# Reviewing a minibinder against ribonuclease VapC

The target is the bacterial ribonuclease VapC.

Target sequence: MVLVDTSIWIDFLQHPASQHADRLEDLIREHNRATVCGIILQEVLQGIRDRRSYTAAKERLTNLPYLDMNMQVYLEAASLYRSLRAQGITVPSADTSIAALAILNRIPLYTRDRHFGVIAELGGLVLYS

Starting binder: MELTPEQQEIKQRLYRMLLVAIHRGKKEVAREVEEEMRERGVTDPAEIQIAIDIATDAVEAAAIDADERMPEELRRLQ

Folding the sequences together gives this model.
């Protein structure tokens, strides 16, 4: 399983020539390895203005494997956030929540967002190559 | 409408196939549009991208029509 971040979904949905879009297609087609979480669904869907397009994307994405957040994930996210701030680094709290979910589920995160590279330097987070 | 576990698995498989088909369709029309524009002597990347966006929007419009039919198709499996 691979947790697929918003940045990769945007490539898949909007940039068909992207090699990241091709790699995500392989994850979906081969053994259903692409998973989402609530924050990622929210970030992808909230940017869609057209009602028909929104409804279609919602149905497509909500039928993928889904990982729930829980208290343990948010406590880990808070710990990651505090560790980065102790080093003078601030990233969005959504990013530490997504990273914590991947860490606790022991799955790689597929992303193009540089913030996750910084989070991965703390250890625990594996980035999908 | 409540689906059986088997119907839920079929629904999930159909949406995965739809995601793959949409990506492949957009990728193919983008390639074909770019090739046609180059054959006509168009080299401006912005102009090529506008033509690609028009064509891939058409693929998306057809896919939305398919999504809207999905509830009826799943009902037929019951």
């Amino acid at each position: 399983m691979v947790l697929v971040d918003t940045s990769i979904w945007i490539d898949f949905l909007q940039h068909p020539a992207s090699q990241h879009a091709d790699r995500l297609e392989d994850l979906i087609r081969e053994h259903n390895r692409a998973t989402v979480c609530g924050i990622i669904l929210q970030e992808v869907l909230q940017g869609i203005r057209d009602r028909r397009s929104y409804t279609a994307a919602k149905e497509r994405l909500t039928n993928l494997p889904y990982l729930d957040m829980n208290m343990q994930v948010y406590l880990e996210a808070a710990s990651l956030y505090r560790s980065l701030r102790a080093q003078g680094i601030t990233v969005p709290s959504a990013d530490t929540s997504i990273a914590a979910l991947a860490i606790l589920n022991r799955i790689p995160l597929y992303t193009r967002d540089r913030h996750f590279g910084v989070i991965a330097e703390l250890g625990g987070l594996v980035l999908y190559s | 409408m409540e689906l059986t576990p088997e119907q839920q698995e079929i629904k999930q498989r159909l949406y995965r196939m739809l995601l793959v088909a949409i990506h492949r369709g957009k990728k193919e029309v983008a390639r074909e549009v770019e090739e046609e524009m180059r054959e006509r002597g168009v080299t401006d990347p912005a102009e090529i991208q506008i033509a690609i966006d028009i064509a891939t929007d058409a693929v998306e419009a057809a896919a939305i029509d398919a999504d809207e039919r999905m509830p009826e198709e799943l009902r037929r499996l019951q």

All structures here are computed, and every outcome comes from assessing a predicted interface rather than from measurement.

## A63W

Binder A63, in helix 2, only grazes target R60. Per the model, A63W probably lowers affinity for the target. Tryptophan makes no more contact than alanine did, so its bulk seems to buy nothing, although the contacts do not explain the decline. The starting design remains the running best.

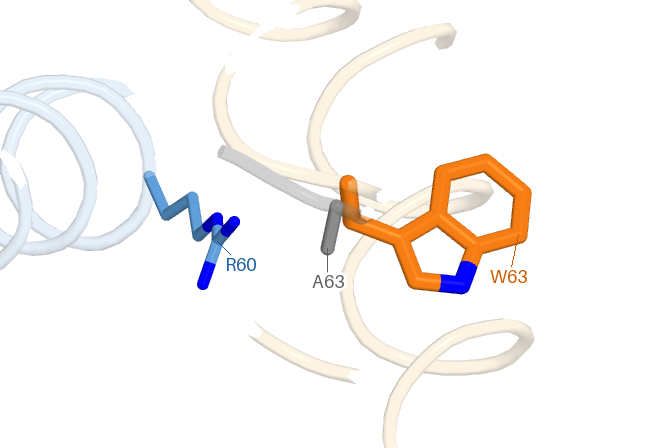
A63W beside target R60, with the old side chain gray, the new one orange and the target's residues blue. Throughout, dashed lines are the polar contacts of just the one model drawn; some don't hold up in repeat predictions, and the text doesn't count them.

## Q8F+Q12E+D65P

In helix 1, binder Q8 brushes target N63 and Q12 rests against it, while D65 in helix 2 forms a salt bridge with target R52. For this variant, predicted affinity falls sharply, and no reliable binding pose emerges. Proline may disrupt helix 2, but the edits cannot be separated. All are discarded.

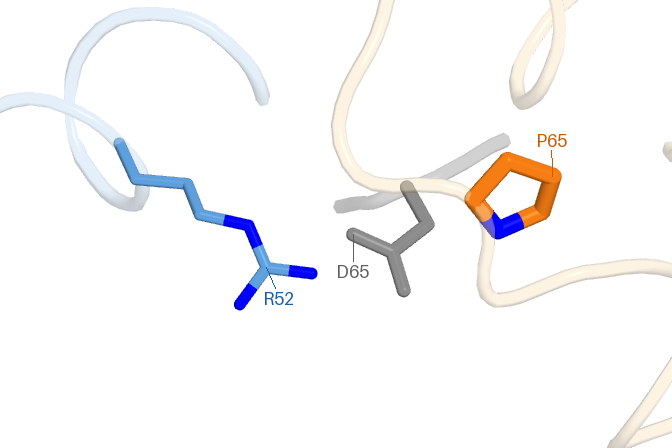
D65P with target R52.

## Y15N+V20F+I64L

Binder Y15 lies against target E59, R60 and N63, V20 against target E25 and R29, and I64 against target R52 and S53. With these edits, modelled affinity drops steeply and the binder has no dependable placement. Losing the broad tyrosine ring or crowding the valine site could be responsible. The starting design stays.

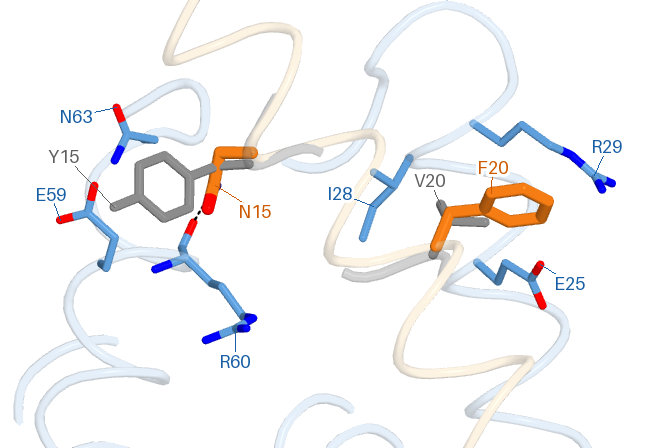
Y15N and V20F with target E25, I28, R29, E59, R60 and N63.

## D67N

Binder D67, in helix 2, touches target A56 and forms a salt bridge with target R60. Per the model, D67N probably boosts affinity. Asparagine keeps the packing and hydrogen-bonds to target E59, R60 and the backbone of A56. Binder Y15 also gains a hydrogen bond to target E59, and the binder's A63 backbone gains one to target R60.

An amide both donates and accepts hydrogen bonds, which likely suits this mixed-charge patch better than a carboxylate does. This variant becomes the running best.

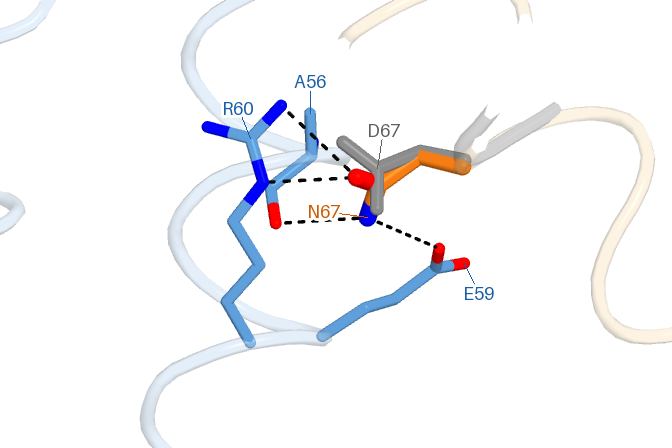
D67N with target A56, E59 and R60.

## E68R

Binder E68, further along helix 2, forms a salt bridge with target R52. For the E68R variant, predicted affinity falls relative to the running best. The arginine puts positive charge beside target R52, and binder D65 loses its own bridge to that residue. Repulsion is the likely cause, so E68 stays.

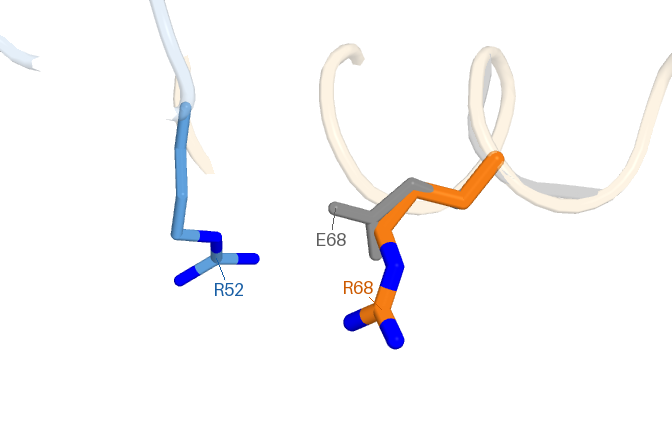
E68R with target R52.

## L18Y+I22M+N67L

In helix 1, binder L18 skims target R60 and I22 presses against it, while N67 hydrogen-bonds to target A56, E59 and R60. With these edits, computed affinity is much lower, and the model cannot settle on a pose. Leucine cannot make the amide's hydrogen bonds, and tyrosine may crowd the site, though neither effect is isolated. The edits are dropped.

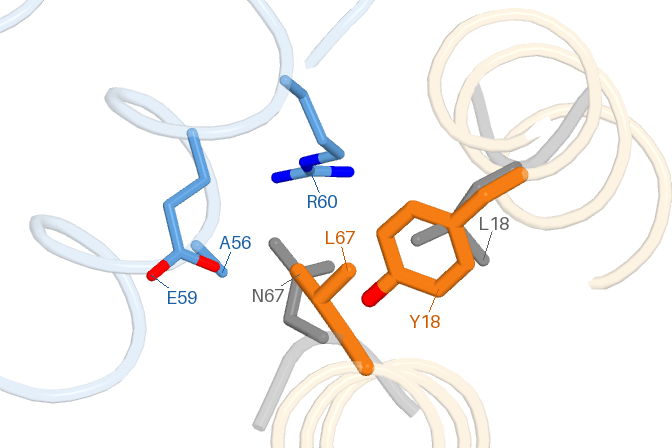
N67L and L18Y with target A56, E59 and R60.

## I22G+A63G+N67L

All three binder positions meet target R60: I22 by packing, A63 through a backbone hydrogen bond and N67 through its polar side chain. Per the model, the combination probably lowers affinity greatly. G22 loses steady contact, G63 only grazes target R60, and L67 touches target A56 and R60 without hydrogen bonding. A weaker hold on that arginine is a plausible cause, and glycines may also loosen both helices. The running best is unchanged.

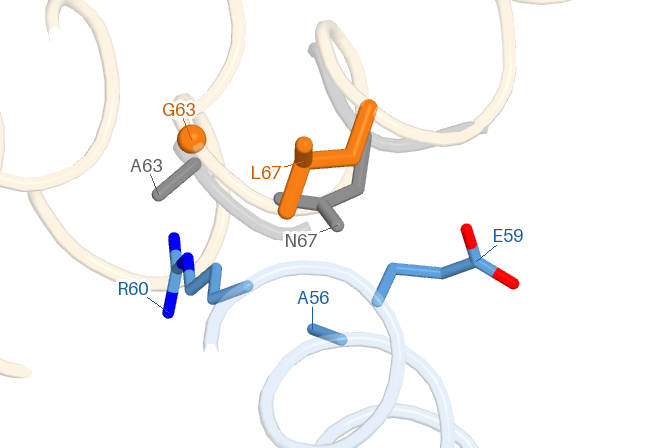
N67L and A63G with target A56, E59 and R60.

## N67I

This edit changes only binder N67, the hydrogen-bonding partner of target A56, E59 and R60. For the N67I variant, predicted affinity falls far below the running best. Isoleucine touches the same residues but hydrogen-bonds to none, and binder Y15 loses its bond to target E59 and its packing on R60. The site appears to need a polar group, which nonpolar contact cannot replace. N67 is retained.

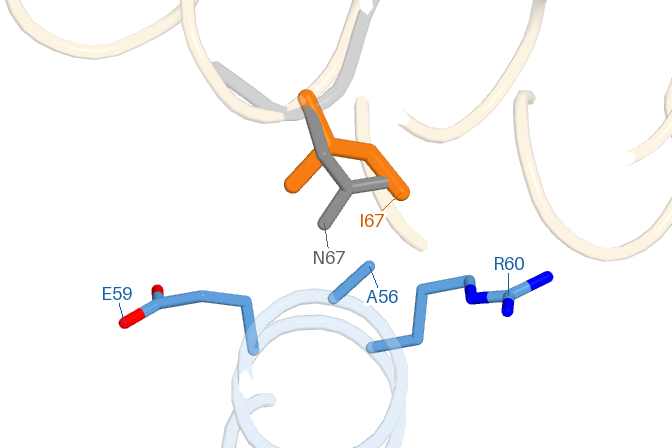
N67I with target A56, E59 and R60.

## E2P+H23K+M70I

Binder H23, in helix 1, nestles against target F12, P16, A21 and E25 and hydrogen-bonds to target D22. Binder E2, in the opening loop, and M70, in helix 2, make no lasting target contact. With these edits, modelled affinity rises.

K23 keeps the packing, forms salt bridges with target D22 and E25, and hydrogen-bonds to the target's P16 backbone. P2 and I70 stay off the interface. A long, positive side chain reaching into an acidic patch is the likeliest explanation, although H23K is not tested alone. All three edits enter the running best.

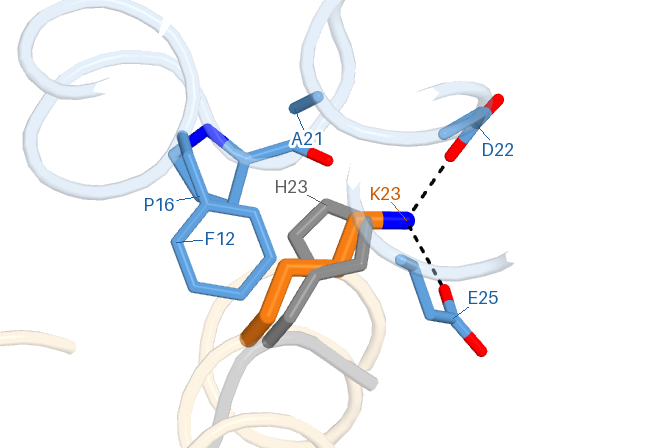
H23K with target F12, P16, A21, D22 and E25.

## I22T+T56F+I64T

Binder I22 rests on target R60 and I64 on target R52 and S53, while T56 in helix 2 has no stable target contact. Per the model, this set probably reduces affinity severely, and it yields no trustworthy pose. Replacing both isoleucines with smaller, polar threonines may weaken packing, but the part played by T56F is unknown. None is carried forward.

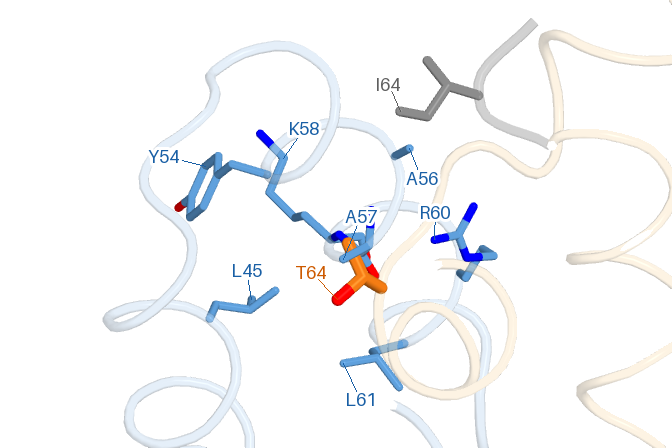
I64T, laid onto the earlier design's pose, with nearby target residues including A56, R60 and L61.

## D65V

Binder D65 shares target R52 with E68, each forming a salt bridge. For the D65V variant, predicted affinity stays about level. Valine scarcely reaches the arginine, so this bridge looks dispensable, perhaps because binder E68 still supplies a negative partner. The running best keeps D65.

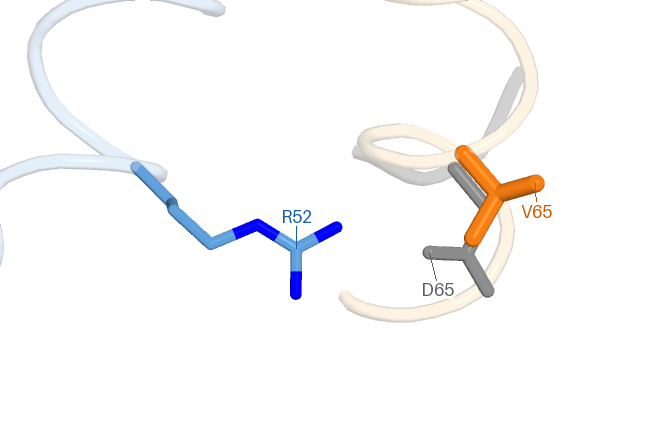
D65V with target R52.

## Q12Y+R16M+L19M

Along helix 1, binder Q12 touches target N63, R16 lies against target I28 and N32, and L19 sits on target F12, R60 and L64. With these edits, computed affinity drops markedly. Y12 makes only glancing contacts, M16 touches target I28 and L64 but not N32, and M19 no longer reaches target L64. This partly hydrophobic surface may demand a close fit that the replacements disturb. The variant is set aside.

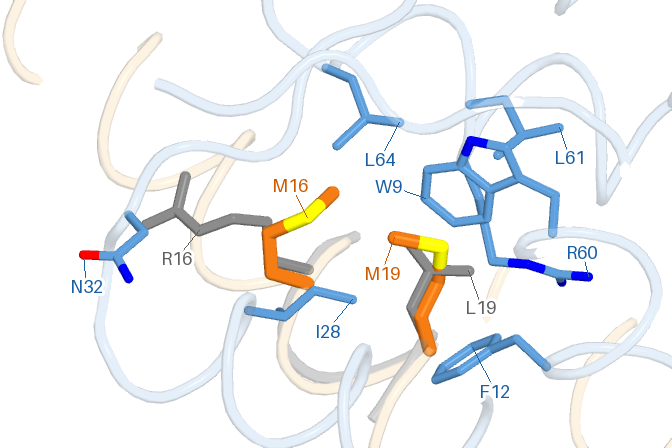
L19M and R16M with target residues including F12, I28, N32, R60 and L64.

## A30E+T56F+N67T

Binder A30 in helix 1 and T56 in helix 2 have no steady hold on the target, while N67 hydrogen-bonds to target A56, E59 and R60. Per the model, these edits probably boost affinity. F56 now packs against target P16, and E30 brushes target P16 and A17. T67 keeps contact with target A56 and a hydrogen bond to R60, and binder I64 also reaches target A56.

Aromatic rings pack well on proline, so F56 may usefully extend the interface, though no edit can be credited alone. Threonine is branched like isoleucine, which suggests that N67I suffered from missing polarity more than from shape. This variant becomes the running best.

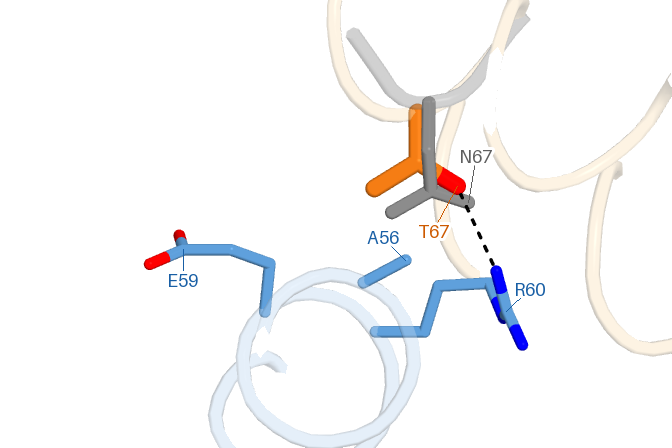
N67T with target A56, E59 and R60.

## I22T+I64T+R76A

Binder I22 contacts target R60, and I64 spans target R52, S53 and A56. Binder R76, near the end of helix 2, makes no persistent target contact. For this variant, predicted affinity falls steeply and no convincing pose is found. The same threonine pair has now accompanied a large loss with different third edits, suggesting that at least one isoleucine matters. The edits are not kept.

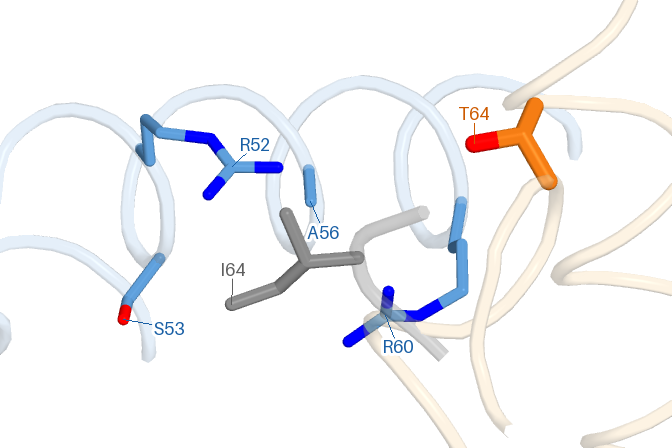
I64T, laid onto the earlier design's pose, with target R52, S53, A56 and R60.

## R16L+L19I+K27Y

Binder R16 lies along target I28, N32 and L64, and L19 meets target F12, R60 and L64. Binder K27, also in helix 1, touches target P16 and A17 and forms a salt bridge with D22. With these edits, expected affinity is far lower, and the binder's placement is uncertain. Tyrosine gives up the positive charge and the other edits reshape the packing surface, and either change could contribute. The running best stands.

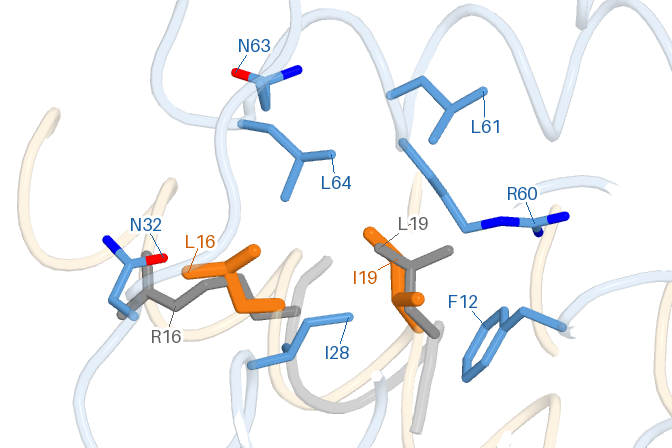
L19I and R16L with target residues including F12, I28, N32, R60 and L64.

## R16N+R24A+I64L

Binder R16 packs against target I28, N32 and L64, and I64 against target R52, S53 and A56. Binder R24, in helix 1, forms a salt bridge with target E25 but lies near the like-charged target R29. Per the model, the set probably lowers affinity substantially. The binder shifts position, none of the new side chains holds a steady contact, and binder K27 loses its bridge to target D22. Shortening both arginines may remove anchors for helix 1, though I64L could contribute too. The variant is discarded.

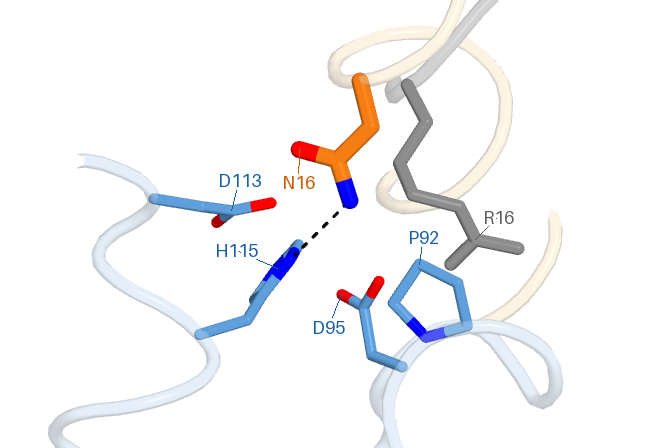
R16N, with the earlier binder laid onto the variant's pose, and target P92, D95, D113 and H115.

## K23Y+K27N+D65P

Binder K23 forms salt bridges with target D22 and E25, K27 with target D22, and D65 with target R52. For this variant, predicted affinity falls a long way, with no credible pose. Both lysines facing the acidic patch are gone. Since valine is tolerated at binder position 65, any harm from proline probably comes from distorting the helix rather than losing the bridge. These edits are dropped.

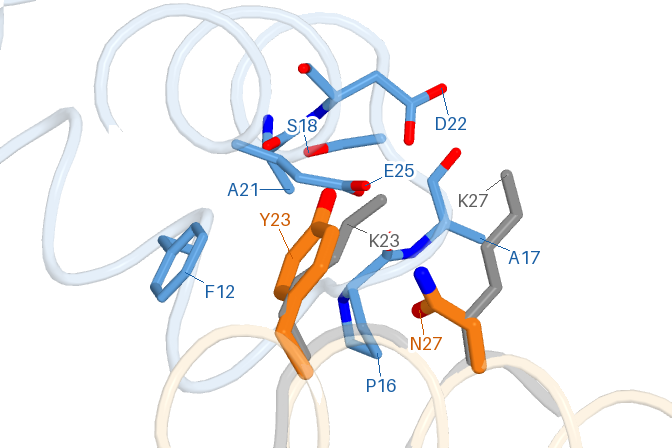
K23Y and K27N, laid onto the earlier design's pose, with target residues including F12, P16, D22 and E25.

## The final design

The best design overall is the A30E+T56F+N67T variant, which differs from the start by E2P+H23K+A30E+T56F+D67T+M70I. Its interface is confidently modelled, and its predicted affinity is far higher than the starting binder's.

Final binder: MPLTPEQQEIKQRLYRMLLVAIKRGKKEVEREVEEEMRERGVTDPAEIQIAIDIAFDAVEAAAIDATERIPEELRRLQ

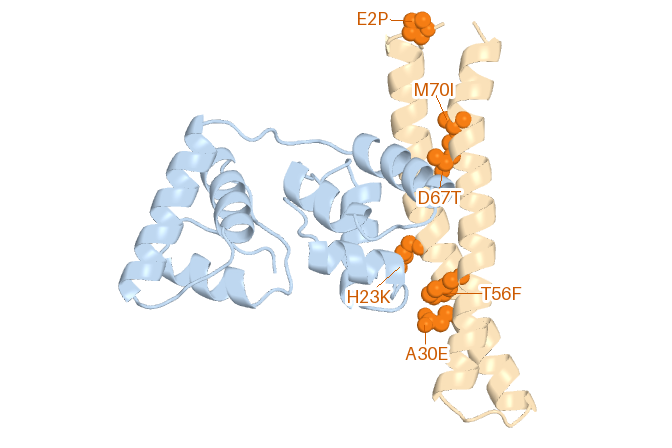
The whole final complex, with the target pale blue, the binder pale orange and the side chains that differ from the start as orange spheres.

## What the predictions favor against VapC

The predictions favor a binder that surrounds target R60, with packing from Y15, L18, L19 and I22, a salt bridge from E60, and a neutral hydrogen-bonding side chain at position 67. Single edits support that last choice: asparagine is predicted to bind better than aspartate and much better than isoleucine. Threonine also fits, in combination with other edits.

Target R52 favors an acid at binder position 68, while the acid at 65 appears optional. Evidence from combined edits supports positive side chains at binder positions 23, 24 and 27, facing target D22 and E25, and an aromatic at 56 against target P16. It also supports keeping binder R16 and L19 on the surface around target F12, I28 and L64, and isoleucine at binder position 64.

The changes to avoid are a purely nonpolar residue at binder position 67, positive charge at 68 and tryptophan at 63. Proline at 65, glycines at the interface and threonines in place of I22 and I64 also look unfavorable, although each appears only alongside other edits.